# Antibody mutations against a Bacteroidota nucleotidyl transferase domain

The target is a polymerase nucleotidyl transferase domain-containing protein from Bacteroidota: MIEKSIILGLILKIANSINPDKIFLIGSYASGNANNDSDIDLLVIKETKEPKYKRSIEIQRLLIGTKLPVDVVVYTNEEFEKEKNKNYSFVNVAIQDAQLMYERK

The starting antibody Fv, with its heavy and light chains each numbered sequentially, is: VH: QVQLVQSGAEVKKPGSSVKVSCKVSGGSFLDRAINWVRQAPGQGLEWMGRIFPLSGVTNYAQKFQGRVTITADESTSTAYMELSSLRSEDTAVYYCARGLSKNRLDIWGQGTMVTVSS VL: DIQMTQSPSSLSASVGDRVTITCQASQDIGNWLNWYQHKPGKAPNLLISDASTLQTGVPSRFSGSGSGTHFTFTISSLQPEDIATYYCQHGYFTPPYTFGQGTKLEIK

This is the structural model for those sequences.
């Protein structure tokens, strides 16, 4: 299990580097069901012109030295709003137990 | 099994501040958001704000922005709501409540009466 | 902000009556709608989540339906202990998670 302080440090590192609108903790760490094999799953809300498959590259490069098992997906606000009411969409499922970890003021 | 126990009733003068506590027992403090809801006499329920204890991130209703501060203390498993610049219309029962998925409020504190009078 | 409008603001009914309360959201909130019962001197009590999911220990005479912007709460056969004020509340993504103004239910 990865400690709370490590997760918080990770969130701040991402936030300071890419200036997102929001970062959510999702998956087993968000629901309290994490075990030793669990990844840290993050949903990042950031305006970008990049296609989805490229958006996480910058963040993964930022985190490579940490050796932490982090999964990151990046959505724009428009994509997030569109998907959140679609039953069984990734966003709809992921956000139900998500914890808001960062929000730009 | 999970309980939210709030601090006792308070009487305050206009212009002062109040800080209400909400202790979480019988469950993990870090796993759920803590919400604050009030009810003034003769009025409905009014959502004030919330905190995610894990991150410390807060959200406030616009009506209370600038006057409300919600905090969490992991070491005591206690959330706090502080409301400043009190007015007579802030007289209300103040509740804390645990938030679950889709922001439903499943477990509530017993309520704290705050009376603002000169 | 999402506005929640309940109807009626109060109603009076006899034991055994079917009671219906409606709630309208100012925008589509899917099924992110909760119903609460609030009795004087007690904390609010969550009865229904996800528009229609009955909470554990809540009597089956309570039910909810709807999605999008229009929602209905029903008591199939009113009991004396059902005297309370009932509130809808949305939990849709962006706070504030506002309540309807409430419906005060009285027994004739």
């Amino acid at each position: 299990m990865i400690e709370k302080s490590i997760i918080l440090g990770l969130i701040l590192k991402i936030a300071n580097s890419i200036n997102p609108d929001k970062i959510f903790l999702i998956g087993s760490y968000a629901s309290g069901n994490a075990n030793n094999d669990s990844d840290i799953d993050l949903l990042v809300i950031k305006e970008t012109k990049e296609p989805k498959y490229k958006r996480s590259i910058e963040i993964q490069r930022l985190l490579i030295g940490t050796k932490l098992p982090v999964d990151v997906v990046v959505y724009t606000n428009e994509e997030f709003e569109k998907e959140k009411n679609k039953n069984y969409s990734f966003v709809n499922v992921a956000i139900q137990d998500a914890q808001l970890m960062y929000e730009r003021k | 099994q999970v309980q939210l126990v709030q601090s006792g009733a308070e009487v305050k003068k206009p212009g002062s501040s109040v800080k209400v506590s909400c202790k979480v027992s019988g469950g993990s403090f870090l796993d759920r958001a803590i919400n604050w809801v009030r009810q003034a006499p003769g009025q409905g329920l009014e959502w004030m704000g919330r905190i995610f204890p894990l991150s410390g991130v807060t959200n406030y209703a616009q009506k209370f922005q600038g006057r409300v501060t919600i905090t969490a203390d992991e070491s005591t498993s206690t959330a706090y709501m502080e409301l400043s610049s009190l007015r007579s219309e802030d007289t209300a029962v103040y509740y804390c409540a645990r938030g679950l998925s889709k922001n439903r409020l499943d477990i509530w504190g017993q309520g704290t009466m705050v009376t603002v009078s000169s | 902000d999402i506005q929640m409008t309940q109807s009626p603001s109060s109603l009076s009914a006899s034991v055994g009556d079917r009671v219906t309360i409606t709630c309208q959201a100012s925008q589509d909130i899917g099924n992110w709608l909760n119903w609460y019962q609030h009795k004087p001197g007690k904390a609010p009590n969550l009865l229904i989540s996800d528009a229609s999911t009955l909470q554990t220990g809540v009597p089956s005479r309570f039910s909810g339906s709807g999605s999008g912007t229009h929602f209905t709460f029903t008591i199939s056969s009113l009991q004396p202990e059902d005297i309370a004020t009932y509130y809808c509340q949305h939990g849709y993504f962006t706070p504030p998670y506002t309540f309807g103004q409430g419906t005060k239910l009285e027994i004739k």

Every structure and every effect on binding described here is predicted by computation rather than measured.

## Mutant 1: light Gly30→Ser

Q: Following light Gly30→Ser, how does predicted binding compare with that of the parent sequence, meaning the best design so far?

A: It is comparable. Light Gly30, in CDR-L1, has no stable contact with the target, and serine only grazes Asn87 in a target loop. So marginal a contact probably adds little, and the starting design remains the parent sequence.

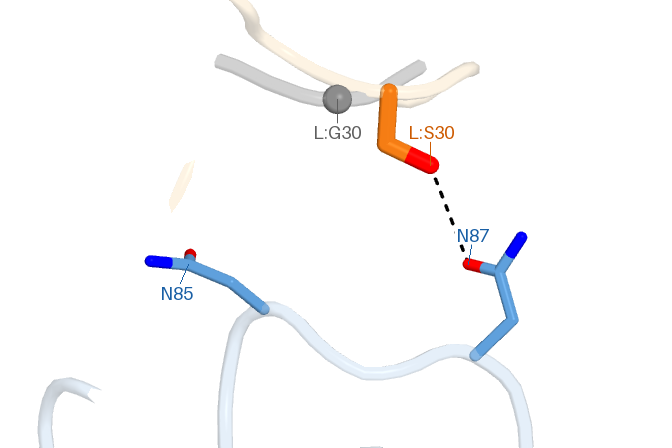
Light Gly30→Ser near target Asn85 and Asn87, with the old side chain in gray, the new one in orange and target residues in blue. Here and below, any dashes link polar atoms that lie close in one sampled model; the text follows the consensus of the predictions, so the two can differ.

## Mutant 2: heavy Asp31→Pro

Q: Where is the heavy Asp31→Pro mutant predicted to land relative to the parent sequence?

A: Below it. Heavy Asp31, in CDR-H1, brushes target Ala30, Gly32 and Gln99, whereas the mutant cannot be placed on the target with confidence. Proline removes a charged side chain and restricts the backbone, and either change might unsettle the loop. Aspartate stays.

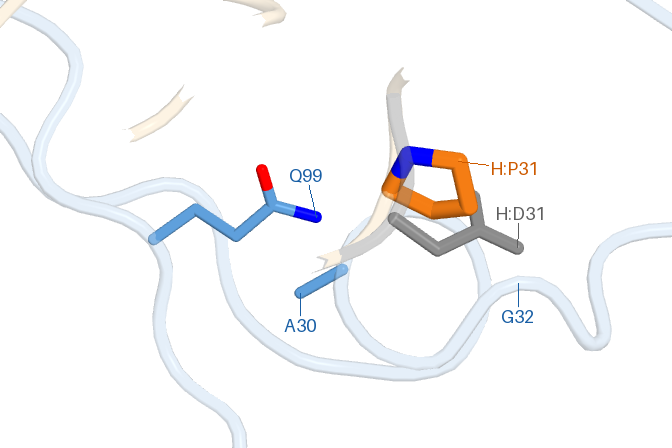
Heavy Asp31→Pro with target Ala30, Gly32 and Gln99.

## Mutant 3: heavy Pro53→Ser

Q: Does heavy Pro53→Ser strengthen the binder's modelled hold on the target?

A: No, predicted binding gets weaker. Heavy Pro53 makes no lasting target contact, yet with serine there is no reliable model of the complex. The proline sits in CDR-H2 between heavy Phe52 and Leu54, which both rest on the target, so its rigid ring may hold them in position. It is retained.

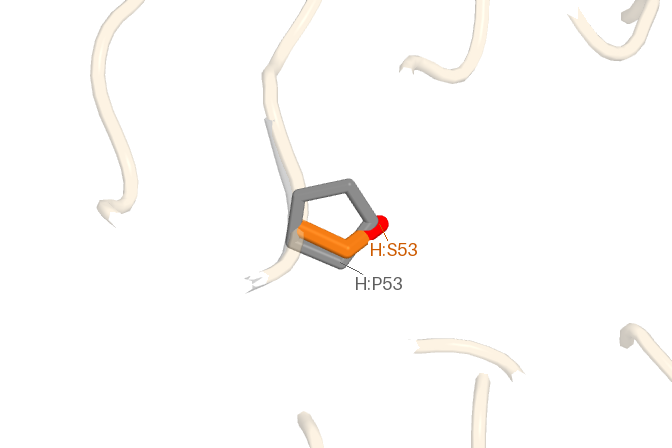
Heavy Pro53→Ser, with no target residue close enough to be drawn.

## Mutant 4: heavy Leu54→Phe

Q: Is the target expected to be bound less tightly after heavy Leu54→Phe?

A: Yes, less tightly. Heavy Leu54 lies against Lys4 on a target helix and Met101 on a target strand. With phenylalanine, the binder's placement becomes uncertain. Both side chains are hydrophobic, which suggests a problem of shape: a broad, stiff ring may not fit where leucine does. The mutation is dropped.

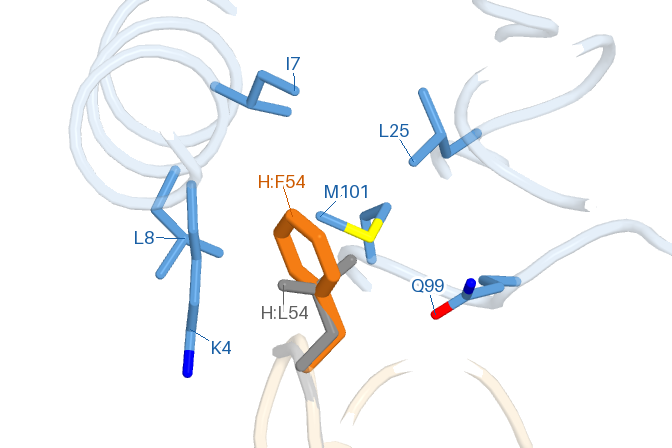
Heavy Leu54→Phe among target residues including Lys4, Leu8, Gln99 and Met101.

## Mutant 5: light Phe93→Ser

Q: Is predicted binding preserved in the light Phe93→Ser mutant?

A: Preserved and greatly improved. Light Phe93, in CDR-L3, leans on target Lys84 and Ile95, while serine instead forms a hydrogen bond with target Glu81. The heavy chain gains too. Its Leu54 now packs against target Gln99, and the backbones of heavy Leu30 and Thr58 make hydrogen bonds to target Gln99 and Lys105, respectively.

A small polar residue plausibly suits this charged helical surface, and removing the ring may let the whole antibody settle more closely. This mutant becomes the parent sequence.

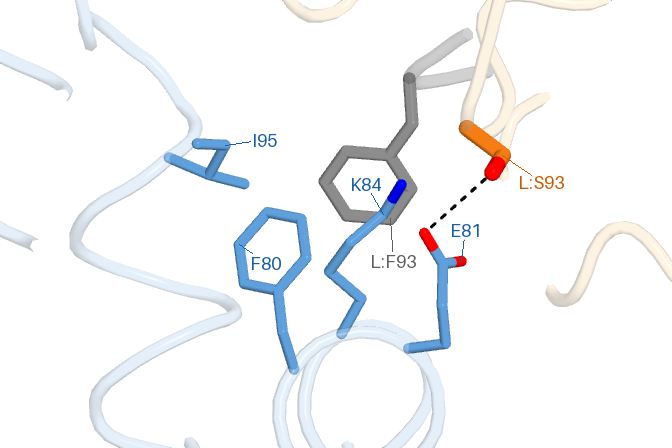
Light Phe93→Ser with target Phe80, Glu81, Lys84 and Ile95.

## Mutant 6: heavy Asn103→Thr

Q: Does heavy Asn103→Thr weaken or strengthen the binder's predicted grip?

A: It weakens it greatly. Neither residue at this CDR-H3 position touches the target consistently in these models, so the contacts do not explain the loss. Threonine branches close to the backbone and might disfavor a loop shape that asparagine allows. Asparagine is kept.

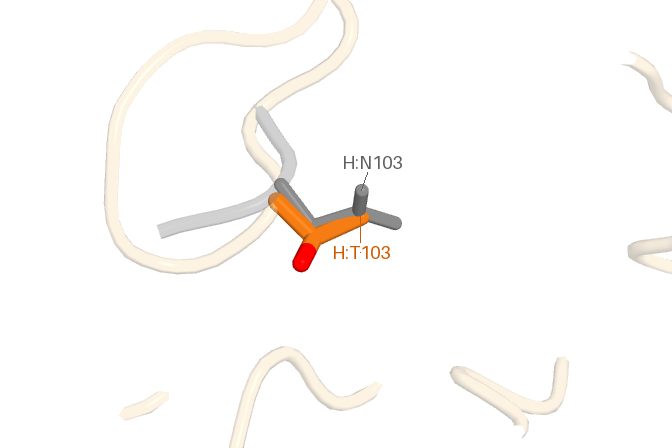
Heavy Asn103→Thr, with no target residue near enough to show.

## Mutant 7: heavy Val57→Ile and light Thr94→Ser

Q: Following heavy Val57→Ile and light Thr94→Ser, how does predicted binding compare with that of the parent sequence?

A: It is far worse. Heavy Val57, in CDR-H2, covers target Leu100 and Met101. Isoleucine keeps those contacts and reaches target Tyr102, but the backbone hydrogen bond from neighboring heavy Thr58 to target Lys105 disappears. In CDR-L3, serine loses the faint contact that light Thr94 has with target Lys22.

The larger isoleucine may displace its loop, or serine may leave CDR-L3 less well supported. The effects cannot be separated, and neither mutation is kept.

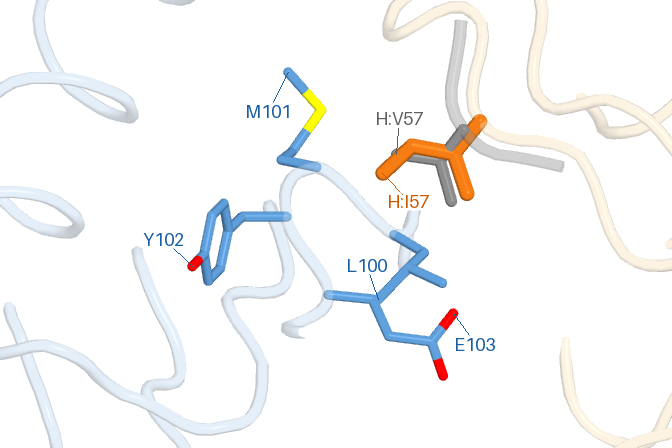
Heavy Val57→Ile against target Leu100, Met101, Tyr102 and Glu103.

## Mutant 8: light Thr94→Val

Q: Where does light Thr94→Val land relative to the parent sequence in the predictions?

A: Below it. Valine has nearly the shape of threonine and skims target Lys22 just as lightly, so the contacts offer no explanation. The threonine hydroxyl may matter, perhaps in combination with its branched shape. Light Thr94 stays.

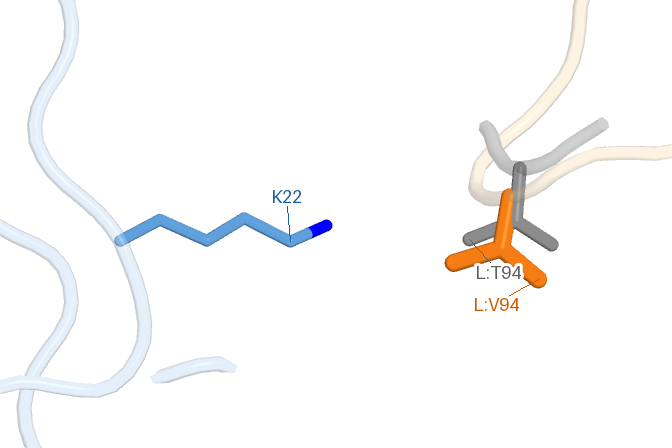
Light Thr94→Val beside target Lys22.

## Mutant 9: light Pro95→Asp

Q: Is light Pro95→Asp predicted to strengthen the binder's hold?

A: Yes, it strengthens modelled binding. Light Pro95, in CDR-L3, has no steady partner on the target. Aspartate forms a salt bridge with target Lys84, and light Tyr92 now packs against that lysine as well.

There are costs. The aspartate lies near the like charge of target Glu81, light Ser93 loses its hydrogen bond to that glutamate, and the heavy Thr58 backbone loses its bond to target Lys105. The new contacts with the lysine appear to outweigh these, and the mutation joins light Ser93 in the parent sequence.

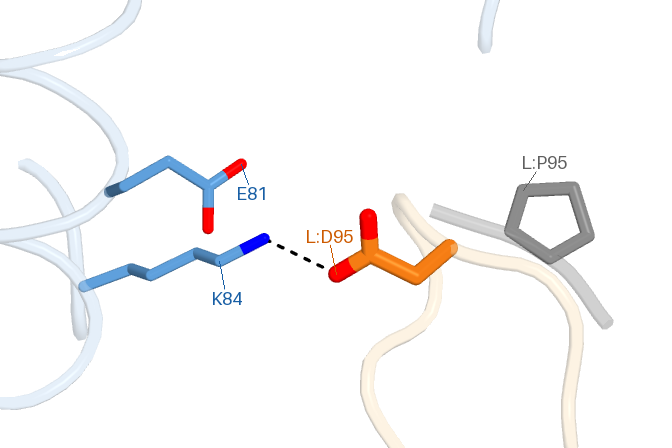
Light Pro95→Asp with target Glu81 and Lys84, the old binder laid onto the new pose.

## Mutant 10: heavy Ser55→Lys

Q: Will the target be bound less tightly in the model after heavy Ser55→Lys?

A: Yes, far less tightly. Heavy Ser55, in CDR-H2, makes a hydrogen bond to the backbone of target Leu100 and nestles against target Met101. The lysine mutant yields no dependable binding arrangement. A long, charged side chain probably cannot fit so close to the strand or reproduce serine's short hydrogen bond. The parent sequence is unchanged.

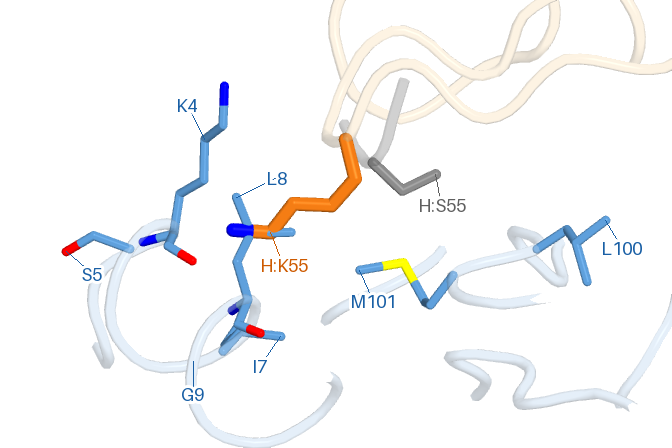
Heavy Ser55→Lys laid onto the earlier design's pose, near target residues including Lys4, Leu8, Leu100 and Met101.

## Mutant 11: light Asn31→Leu and light Ser93→Asp

Q: Is predicted binding preserved with light Asn31→Leu and light Ser93→Asp together?

A: Preserved and improved. In CDR-L1, light Asn31 only grazes target Asn87, whereas leucine packs against it. Light Ser93, which in the current parent sequence bonds to the backbone of target Ile95, gives way to an aspartate with no regular contact. Heavy Asn103 now makes a hydrogen bond to that backbone and rests on target Gln96 and Asp97, while light Tyr92 leaves target Lys84.

Better packing at the target loop and a closer approach by CDR-H3 may explain the gain, although neither mutation can be credited alone. Both enter the parent sequence.

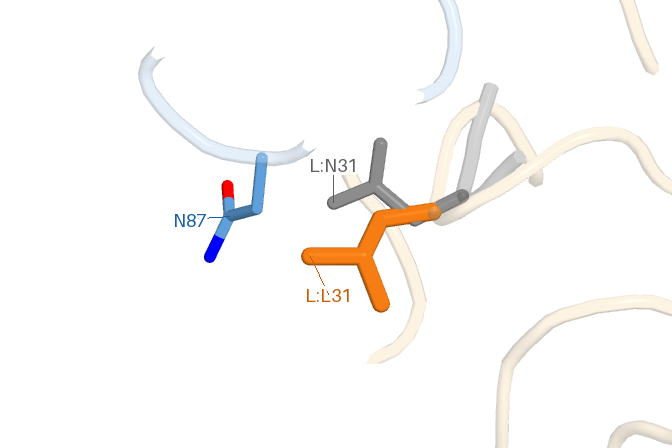
Light Asn31→Leu beside target Asn87.

## Mutant 12: light Leu31→Asn and light Asp95→Pro

Q: Do light Leu31→Asn and light Asp95→Pro together weaken or strengthen the predicted grip?

A: They weaken it greatly. Restoring these starting residues reduces the packing on target Asn87 to a glancing touch and removes the salt bridge from light position 95. Light Asp93 takes over the pairing with target Lys84, also close to target Glu81, and light Trp32 packs against the lysine. However, heavy Asn103 loses its hydrogen bonds to the backbone of target Ile95 and Gln96, along with its packing on Gln96.

A salt bridge to target Lys84 is apparently not sufficient, and the accompanying position of CDR-H3 may matter too. Light Leu31 and Asp95 both stay.

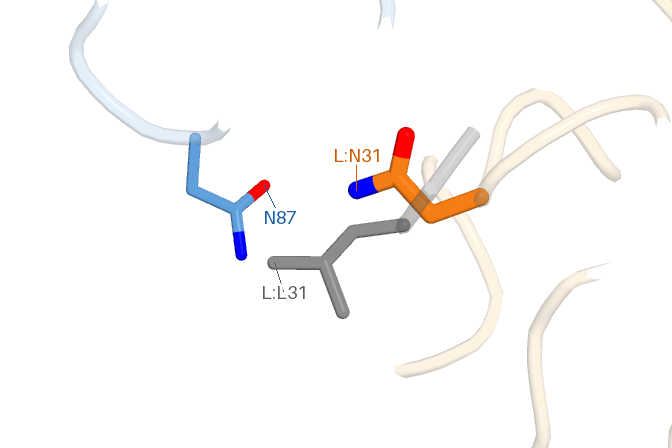
Light Leu31→Asn beside target Asn87.

## Mutant 13: heavy Val57→Thr and light Thr94→Pro

Q: Following heavy Val57→Thr and light Thr94→Pro, how does expected binding compare with that of the parent sequence?

A: It is much worse. In the parent sequence, heavy Val57 packs against target Leu100 and Met101, and light Thr94 now sits on target Phe24 and Ile95. The mutant has no convincing placement on the target. Threonine brings a hydroxyl to a hydrophobic contact, while proline removes one from CDR-L3 and constrains that loop. Either could be responsible, and both are discarded.

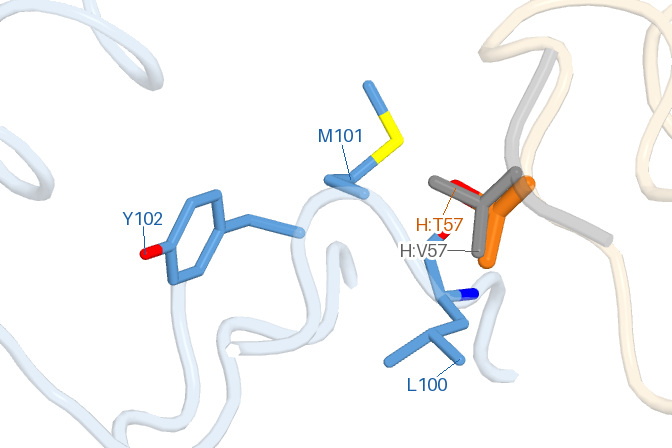
Heavy Val57→Thr laid onto the earlier design's pose, with target Leu100, Met101 and Tyr102.

## Mutant 14: heavy Phe52→Leu

Q: Where is heavy Phe52→Leu predicted to land relative to the parent sequence?

A: Far below it. The ring of heavy Phe52, in CDR-H2, lies over target Gln99 and Leu100, and with leucine the complex can no longer be modelled confidently. Leucine is hydrophobic but probably lacks the broad, flat face needed to cover this part of the strand. Phenylalanine remains.

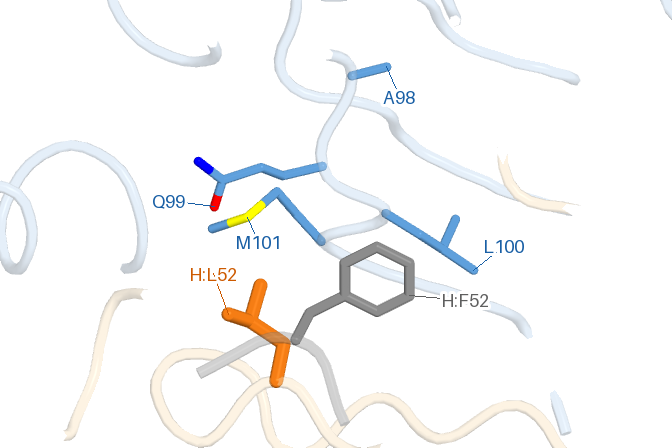
Heavy Phe52→Leu with target Ala98, Gln99, Leu100 and Met101.

## Mutant 15: heavy Asp31→Phe

Q: Does heavy Asp31→Phe strengthen the computed hold on the target?

A: No, predicted binding gets far weaker. Heavy Asp31 now bonds through its backbone to target Gln99. Phenylalanine keeps that bond and adds packing on target Gly32. Backbone hydrogen bonds also appear from heavy Lys102 to target Gln96 and from light Gly30 to target Asn85, and light Tyr92 returns to target Lys84.

Meanwhile, heavy Leu54 loses contact with target Gln99, and heavy Asn103 loses its bonds to the backbone of target Ile95 and Gln96. The ring may shift the antibody into a poorer fit. Since proline also fares worse here, the small, charged aspartate itself may matter, and it is retained.

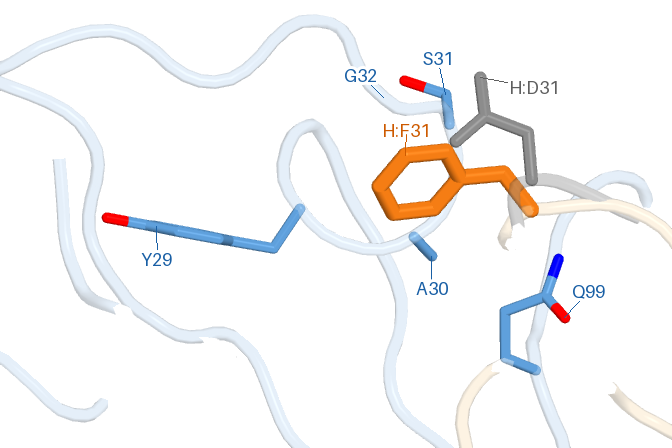
Heavy Asp31→Phe with target Tyr29, Ala30, Ser31, Gly32 and Gln99.

## The final design

The best design overall is mutant 11, which is predicted to bind far better than the start and has a confidently modelled interface. It carries light Asn31→Leu, Phe93→Asp (by way of serine) and Pro95→Asp, with the heavy chain unchanged.

Its sequence is: VH: QVQLVQSGAEVKKPGSSVKVSCKVSGGSFLDRAINWVRQAPGQGLEWMGRIFPLSGVTNYAQKFQGRVTITADESTSTAYMELSSLRSEDTAVYYCARGLSKNRLDIWGQGTMVTVSS VL: DIQMTQSPSSLSASVGDRVTITCQASQDIGLWLNWYQHKPGKAPNLLISDASTLQTGVPSRFSGSGSGTHFTFTISSLQPEDIATYYCQHGYDTDPYTFGQGTKLEIK

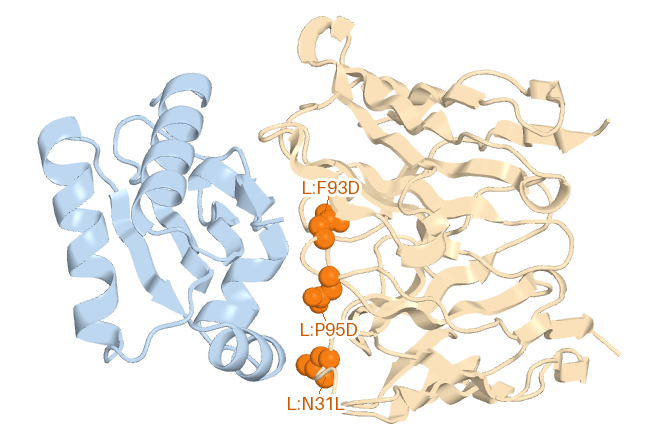
The whole final complex, with the target in pale blue, the binder in pale orange and the side chains that differ from the start as orange spheres.

## What this target wants from a binder

Along the target strand from Gln99 to Glu103, the predictions favor a closely fitted CDR-H2: an aromatic ring at heavy 52, medium-sized aliphatic side chains at heavy 54 and 57, and a small hydrogen-bonding residue at heavy 55. Heavy Pro53 probably supports this arrangement. Around it, heavy Asn59 bonds to target Glu103, the backbones of heavy Leu30 and Asp31 bond to target Gln99, and heavy Glu74 in the framework pairs with target Lys4.

On the neighboring helices and loop, they favor asparagine at heavy 103, which in the final model bonds to the backbone of target Ile95, Gln96 and Ala98. They also favor an acidic residue at light 95 facing target Lys84, and threonine at light 94 against target Phe24 and Ile95. Light Trp32 spans target Lys84, Asn85, Asn92, Ile95 and Gln96, and light Tyr92 rests on Gln96. Light 93 does better with a small polar residue, and leucine at light 31, against target Asn87, is favored in the company of light Asp93.

The predictions argue against bulky rings at light 93, heavy 31 and heavy 54, proline at heavy 31, a long charged residue at heavy 55, and removing the ring at heavy 52. Even conservative swaps at heavy 103 and light 94 are disfavored, and an added contact is no guarantee of better predicted binding when others are lost elsewhere.